# Fitting a minibinder to the small subunit of exodeoxyribonuclease 7

A lone tyrosine sits amid the leucines, isoleucines and phenylalanines of a long helical surface, with charged residues along its edges. This site belongs to the small subunit of exodeoxyribonuclease 7 from a Planctomycetota bacterium. The structures and outcomes described here all come from computation, not from experiment.

Target sequence: MAKSKTPPIEDCFAHIEEAINNLEDGDLPLEDALRMYESGLKHVRQARQHLDAFSQRLQAMRELEEQAFDSEGDDDETDAGA

Starting binder: MSKKLSKKEKKLGNLFNKLESALIGKIEKIKSESASDEEAELYSKILKKTRKFSKKVKKELKD

In silico complex, binder last:
């Protein structure tokens, strides 16, 4: 059986919301409340990993765009069209 | 730059704040129902550790 991938960020949000609801609605003893919090926290950290990965991809795309702009910027001869 | 990334970061922070509040509120309720001063002091120590840990996580999420 193939191992599951890291859940998408929306699944992480759903798991966090579930943990919040269980803490608020349930009459949990302290130990179970702490376990529910730890479960929610695990998904908070997974969601943060997703955001960091998105940020790295966006930064890489911005760098490619800047390289394209730098090439166009080095071509000052667009002024020479006069 | 990306509005989509900023919105998801804000949602994550809000969800963590709600998660923290839910746990803290639960422990405070259990503390208020404590049968003894010794039990209440235990829950106060747990609250302190929870708030300190949560503050550390919150800082990591904003960075």
């Amino acid at each position: 059986m193939a191992k599951s991938k890291t859940p998408p960020i929306e699944d992480c949000f759903a798991h966090i919301e579930e943990a919040i609801n269980n803490l608020e609605d349930g009459d949990l003893p302290l130990e179970d409340a702490l376990r529910m919090y730890e479960s929610g926290l695990k998904h908070v950290r997974q969601a943060r990993q997703h955001l960091d990965a998105f940020s790295q991809r966006l930064q890489a795309m911005r760098e490619l765009e800047e390289q394209a702009f730098d090439s166009e910027g080095d071509d000052d001869e667009t002024d020479a069209g006069a | 730059m990306s509005k989509k990334l900023s919105k998801k970061e804000k949602k994550l922070g809000n969800l963590f704040n709600k998660l923290e509040s839910a746990l803290i509120g639960k422990i405070e309720k259990i503390k208020s129902e404590s049968a003894s001063d010794e039990e209440a002091e235990l829950y106060s120590k747990i609250l302190k550790k929870t708030r300190k840990f949560s503050k550390k996580v919150k800082k990591e999420l904003k960075d």

The 63-residue binder lays its first helix along the site, while its second helix reaches target Leu30, Tyr37, Leu41, Val44 and Arg48. Mutations always refer to the binder. Each candidate is built on, and compared with, the current lead, which at first is the starting binder.

## K8L/G13I

What do two new hydrophobic side chains in the first helix do? K8L/G13I improves predicted binding and becomes the current lead. Binder Lys8 forms a salt bridge with target Glu10 and touches Phe13. Leucine gives up the bridge but lies between target Phe13 and Leu51, a plausible fit for a nonpolar group. Binder Ile13 makes no lasting contact, though it could contribute indirectly.

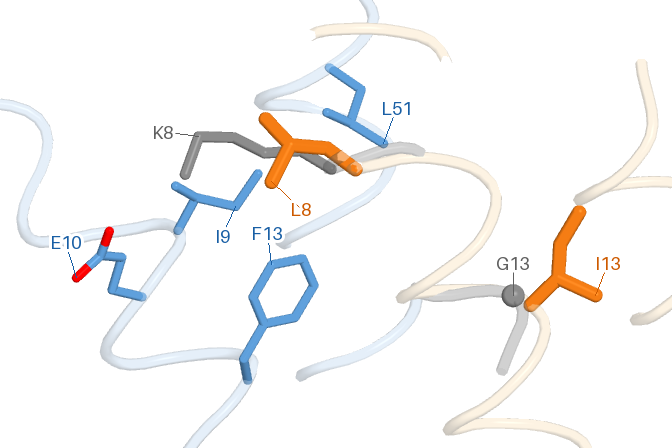
K8L/G13I near target Glu10, Phe13 and Leu51, with old side chains gray, new ones orange and target residues blue. Dashes in these pictures mark polar contacts in a single prediction; a bond that most other predictions lack is treated as absent in the text.

## L5K/E60I

What if a charge is added near one end of the binder and removed near the other? With L5K/E60I, predicted affinity falls. Binder Lys5 keeps target Phe54 and hydrogen-bonds to Ser55, but loses the leucine's contact with Leu51. Binder Ile60 cannot form the glutamate's salt bridge to target Arg45. Either loss could matter.

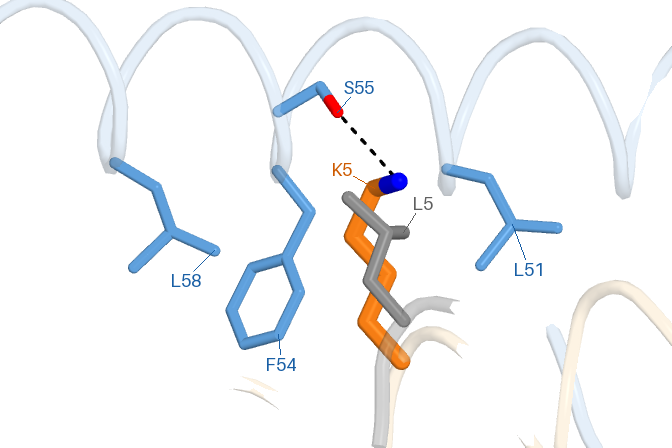
L5K beside target Leu51, Phe54, Ser55 and Leu58.

## E9P/L19M/A22I

How does the first helix take a proline and two nonpolar swaps? E9P/L19M/A22I reduces predicted binding sharply. Binder Pro9 still touches target Leu51, but proline lacks the backbone NH that a helix needs, and binder Leu5 loses target Leu51 and Ser55. Binder Met19 trades target Ala19 for Leu41, while Ile22 reaches target Glu24 as well as Leu23. Helix distortion is a likely, unproven cause.

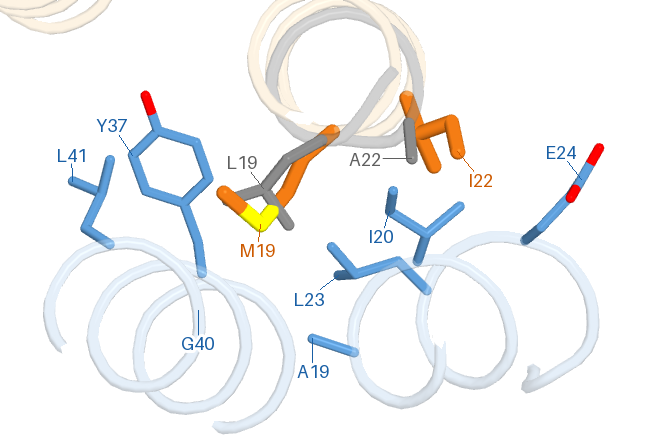
L19M/A22I among target Ala19, Ile20, Leu23, Glu24, Tyr37 and Leu41.

## M1W/A22V

What comes of larger side chains at positions 1 and 22? Predicted affinity is lower for M1W/A22V. Binder Trp1 adds target Phe54 to the methionine's contact with Leu58, and Val22 adds target Glu24 to the alanine's contact with Leu23. These gains do not explain the decline, although valine's weaker helix preference might contribute.

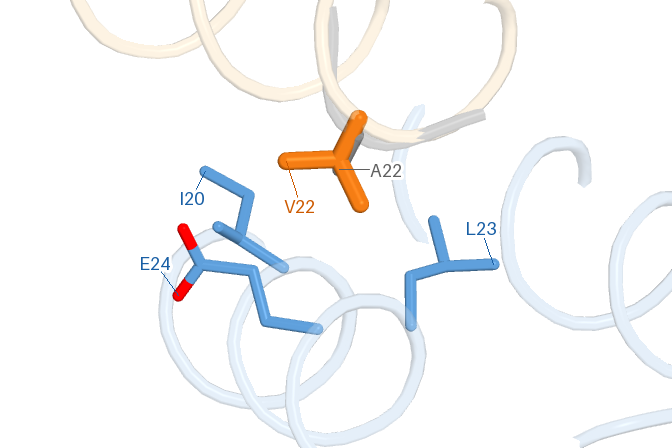
A22V next to target Ile20, Leu23 and Glu24.

## L5I/I30L

Does it matter which isomer sits at positions 5 and 30? L5I/I30L leaves predicted binding unchanged, so the current lead stays. Binder Ile5 keeps target Phe54 and exchanges Leu51 and Ser55 for Leu58. Position 30 still rests against target Leu30. Both spots seem to accept either nonpolar shape.

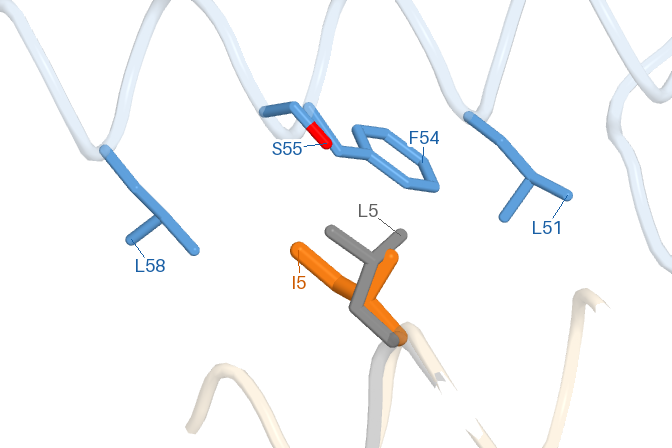
L5I with target Leu51, Phe54, Ser55 and Leu58.

## L12R/L15M

What happens when two interface leucines give way to longer side chains? Predicted affinity holds about level with L12R/L15M, and neither mutation is kept. Binder Arg12 retains target Phe13, Val44, Ala47 and Arg48, probably through its hydrocarbon stem. Its new hydrogen bond to the Val44 backbone may offset the repulsion from Arg48. Binder Met15 preserves the contacts with target Phe13, Ile16 and Glu17.

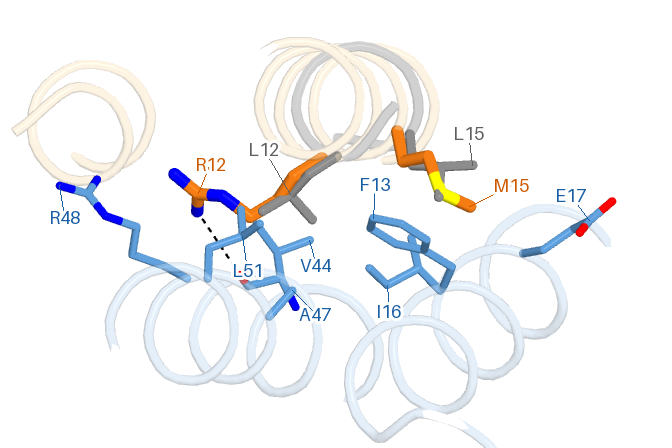
L12R/L15M facing target Phe13, Ile16, Glu17, Val44, Ala47 and Arg48.

## I30L/L47A

What does the swap at position 30 do alongside a smaller residue in the second helix? I30L/L47A makes no real difference to predicted binding and is set aside. Position 30 again keeps target Leu30, and position 47 has no stable target contact in either form. Binder Met1 and Ile27 lose target Leu58 and Leu30 respectively, apparently at little cost.

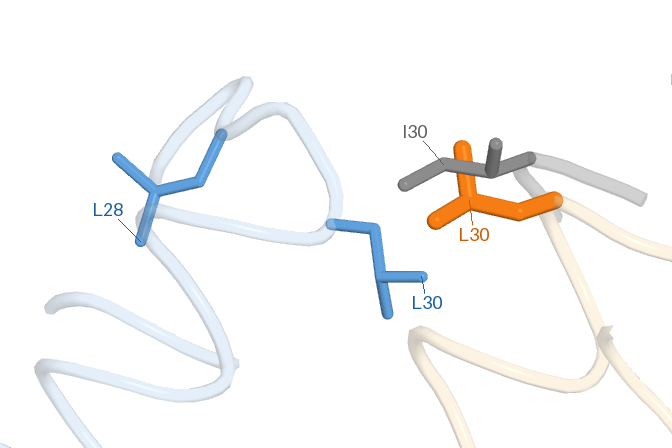
I30L near target Leu28 and Leu30.

## K4I/K26Q

What follows from replacing two lysines with neutral residues? K4I/K26Q is predicted to boost binding, and both mutations join the current lead. Binder Lys4 has no regular partner, whereas Ile4 grazes target Phe54. Binder Lys26 touches target Leu28 and hydrogen-bonds to the Gly26 backbone; glutamine bonds to the Leu28 backbone instead. Binder Leu12 also picks up target Leu51. The pair alone cannot show which change helps.

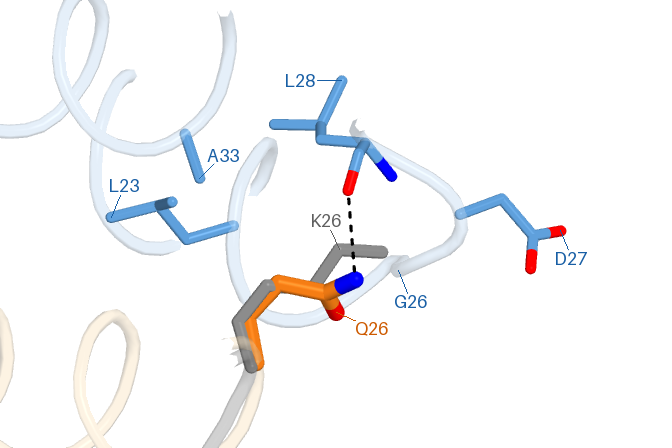
K26Q beside target Gly26, Asp27 and Leu28.

## E9Q/N17S/E20S

Do polar positions at the margin of the interface count? Predicted affinity rises with E9Q/N17S/E20S, which becomes the current lead. Binder Gln9 has less contact with target Leu51 than the glutamate does. Position 17 stays clear of the target, and position 20 only brushes target Tyr37 before and after. The contacts offer no explanation, though shedding two negative charges might suit an acidic target.

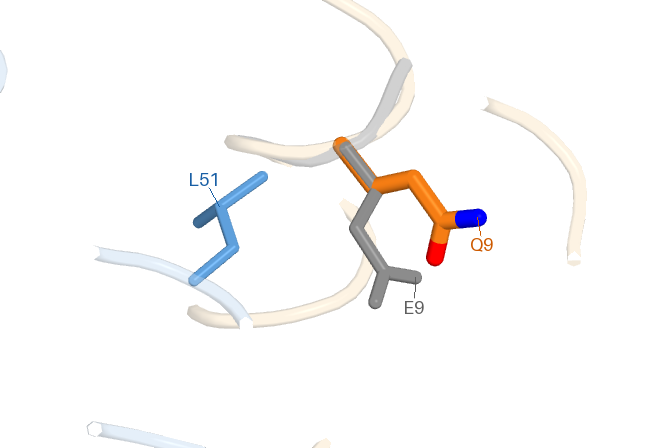
E9Q next to target Leu51.

## M1Y/L5V/K11M

How does the binder respond to three changes near its N-terminus? M1Y/L5V/K11M is predicted to diminish binding. Binder Tyr1 leaves target Leu58 and only skims Arg62. The shorter binder Val5 keeps target Phe54 but loses Leu51 and Ser55, while Met11 touches target Phe13 as lysine does. Thinner coverage of this hydrophobic end may be responsible.

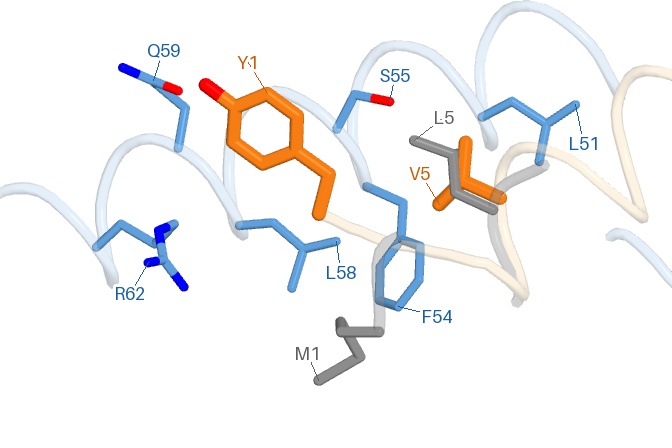
M1Y/L5V near target Leu51, Phe54, Ser55, Leu58 and Arg62.

## Q26K/D63Q

What if lysine returns to position 26 while the last residue loses its acidic side chain? Predicted binding is unchanged by Q26K/D63Q, so the current lead stands. The hydrogen bond from binder position 26 moves from the backbone of target Leu28 to that of Gly26. Position 63 has only a glancing contact with target Arg48 either way. This hints that the earlier gain from K4I/K26Q does not depend on glutamine.

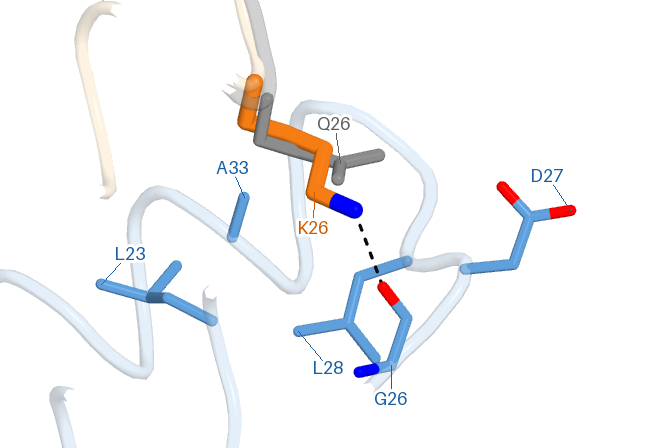
Q26K alongside target Gly26, Asp27 and Leu28.

## L8K/L61E

Can salt bridges stand in for two leucines? With L8K/L61E, predicted affinity falls steeply. Binder Lys8 pairs with target Glu10 and keeps Leu51, but loses Phe13. Binder Glu61 pairs with target Arg48, yet gives up Val44 and a backbone hydrogen bond to Arg48. Ion pairs near water probably repay little of the lost nonpolar burial.

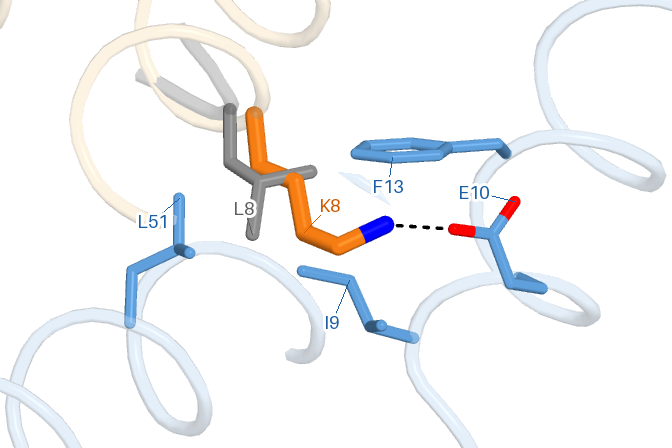
L8K among target Glu10, Phe13 and Leu51.

## L5I/Q26V

What do branched nonpolar residues do at positions 5 and 26? L5I/Q26V has about the same predicted affinity as the current lead and is not adopted. Binder Ile5 again trades target Leu51 for Leu58. Binder Val26 has no side-chain donor for the target Leu28 backbone, but settles against Leu23 and Ala33, which may compensate.

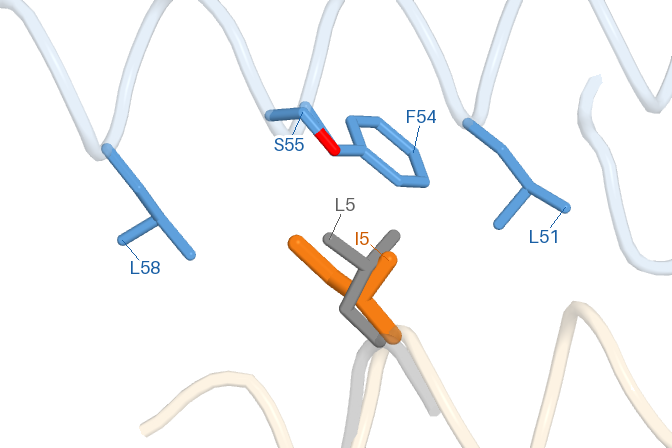
L5I against target Leu51, Phe54, Ser55 and Leu58.

## F53Y/L61F

How does the second helix handle an added hydroxyl and another ring? Predicted binding is greatly reduced by F53Y/L61F. Binder Tyr53 keeps target Leu41 but loses Tyr37. Binder Phe61 still meets target Val44 and Arg48, though without the backbone hydrogen bond. The larger groups may unseat the helix, and a new salt bridge from binder Glu60 to target Arg48 does not make up for the changes.

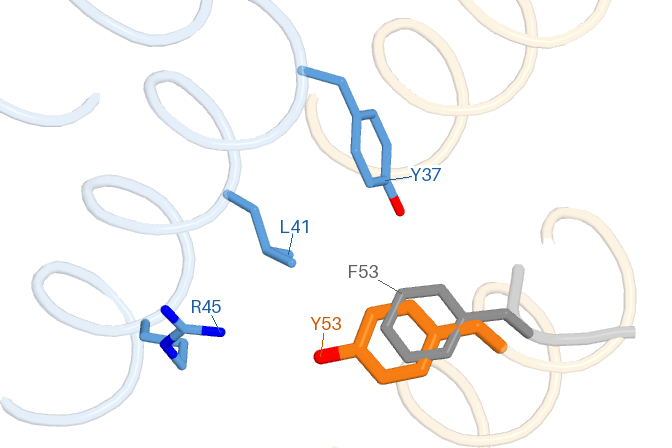
F53Y near target Tyr37, Leu41 and Arg45.

## L12M/L19P

What happens with methionine and proline at two central positions? Predicted affinity is far lower for L12M/L19P. The model no longer places the binder reliably, so the new contacts are unknown. In the current lead, binder Leu12 spans target Phe13 to Leu51, and Leu19 nestles among target Ala19, Ile20, Tyr37 and Gly40. Since position 12 accepts even arginine, the mid-helix proline is the likelier cause.

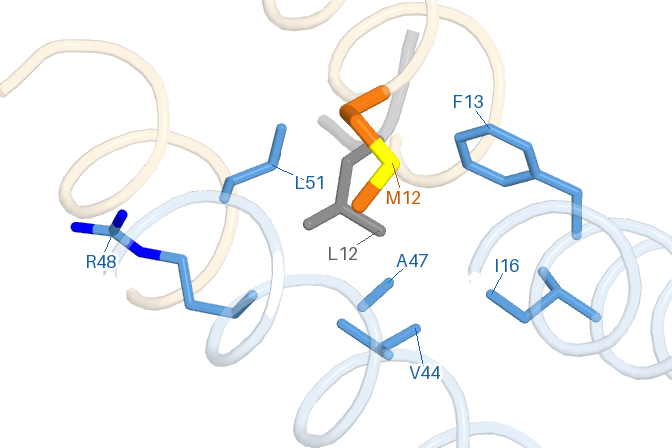
L12M with target Phe13, Val44, Ala47, Arg48 and Leu51.

## K11E/L12V

What does a charge reversal do next to a shortened side chain? K11E/L12V leaves predicted binding about where it is, and the current lead remains. Binder Glu11 keeps target Phe13 but lies near the similarly charged Glu17. Binder Val12 retains only target Phe13, losing Val44, Ala47, Arg48 and Leu51. New contacts may compensate: binder Gln9 leans on target Leu51, and binder Ser54 hydrogen-bonds to target Tyr37.

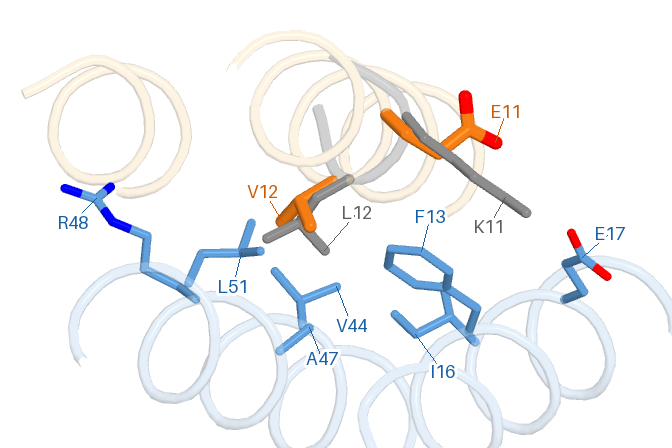
K11E/L12V near target Phe13, Glu17, Val44, Ala47, Arg48 and Leu51.

## K18R/Q26K

How does lysine at position 26 fare with arginine at 18? Predicted affinity is essentially the same with K18R/Q26K, and neither is carried forward. Binder Arg18 lies on target Ile20 as lysine does, presumably using a similar hydrocarbon stem. Binder Lys26 touches target Leu28 and moves the hydrogen bond from its backbone to that of Gly26, again with no evident preference.

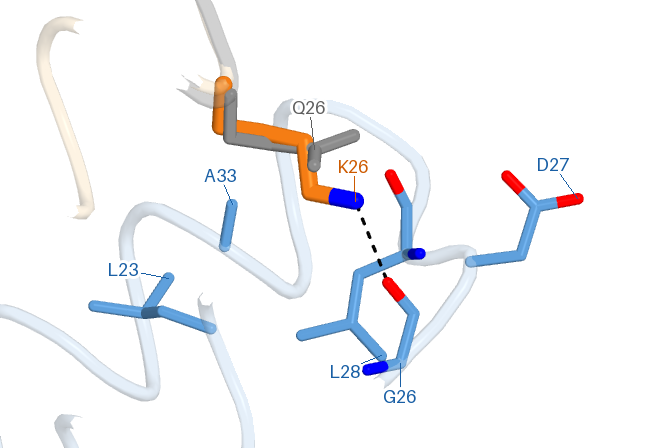
Q26K by target Gly26, Asp27 and Leu28.

## I27E/I30T/I46L

What if three isoleucines around target Leu30 change together? I27E/I30T/I46L is predicted to diminish binding severely. Binder Glu27 loses target Leu30, Thr30 keeps it with a more polar side chain, and Leu46 shifts toward target Leu34. Farther away, binder Phe16, Leu23 and Phe53 lose target Val44, Ala33 and Tyr37 respectively. Losing the position 27 contact is harmless in the I30L candidates, so added polarity or a broader rearrangement seems the likelier cause.

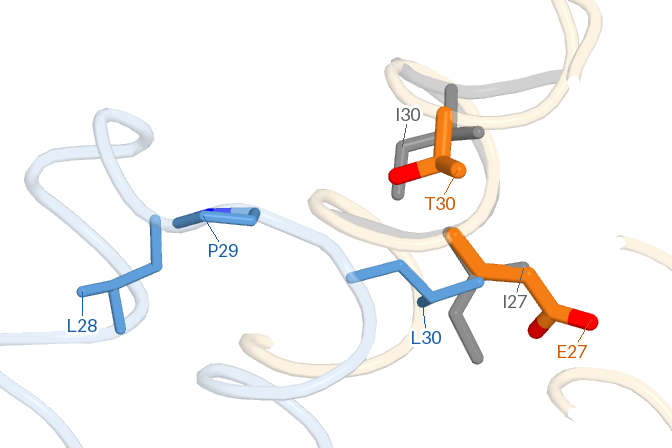
I27E/I30T beside target Leu28, Pro29 and Leu30.

## M1V/Q26Y

What do a smaller first residue and an aromatic ring at position 26 bring? With M1V/Q26Y, predicted affinity drops a long way. Binder Val1 loses target Leu58 and just reaches Arg62. Binder Tyr26 keeps the hydrogen bond to the target Leu28 backbone, adds bonds to the Pro29 and Leu30 backbones, and presses on Leu30 and Ala33. However, binder Leu23 loses target Ala33 and Leu34, and Ile27 loses target Leu30. The ring may crowd out its neighbors, although M1V could share the cost.

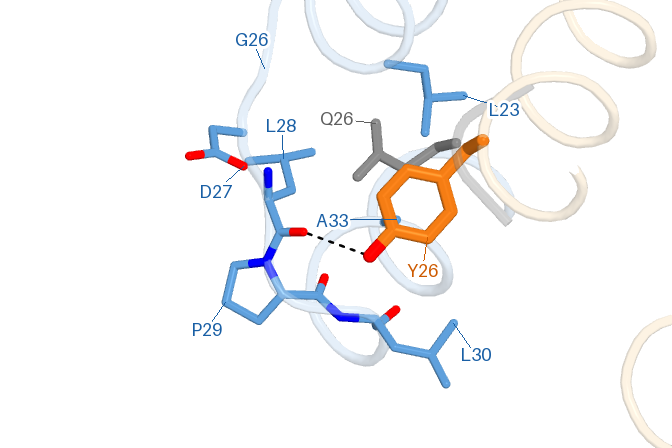
Q26Y among target Leu28, Pro29, Leu30 and Ala33.

## The final design

The best design overall is the E9Q/N17S/E20S candidate, which carries K4I/K8L/E9Q/G13I/N17S/E20S/K26Q. Its interface is modelled with confidence, and its predicted affinity is far higher than that of the starting binder.

Final sequence: MSKILSKLQKKLINLFSKLSSALIGQIEKIKSESASDEEAELYSKILKKTRKFSKKVKKELKD

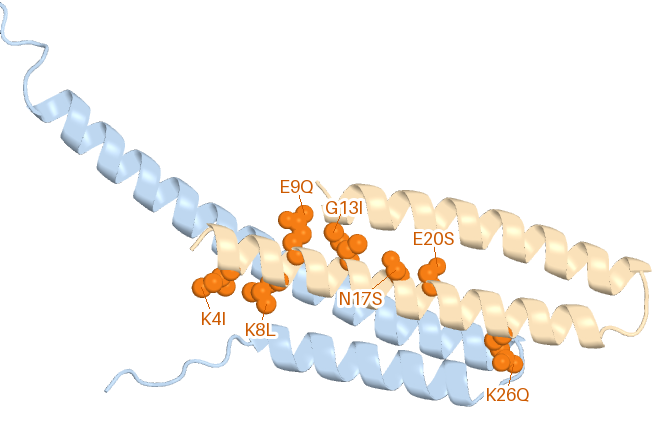
The whole final complex, with the target pale blue, the binder pale orange and side chains that differ from the start as orange spheres.

## What this target wants from a binder

The predictions favor an unbroken helix with a long nonpolar face. Binder Leu5, Leu8, Leu12 and Leu15 cover the target from Phe54 and Leu51 to Phe13 and Ile16. Binder Phe16, Leu19 and Leu23 fill the middle around target Tyr37 and Leu41, and Ile27, Ile30 and Tyr43 enclose target Leu30. On the second helix, the predictions favor keeping Phe53 against target Tyr37 and Leu41, and Leu61 against target Val44 and Arg48.

Some positions allow a choice. Leucine or isoleucine serves at binder positions 5 and 30, position 12 tolerates arginine or valine, and position 26 takes glutamine, lysine or valine. Neutral polar residues at 9, 17 and 20 are favored as a set.

Because the mutations come in groups, the cautions are inferences. The predictions disfavor proline in the first helix, charges at positions 5, 8 and 61, and polar residues around target Leu30. They also discourage replacing Met1 or adding bulk at 22, 53 and 61, or a ring at 26. Extra salt bridges and hydrogen bonds do not appear to repay the loss of a close nonpolar fit.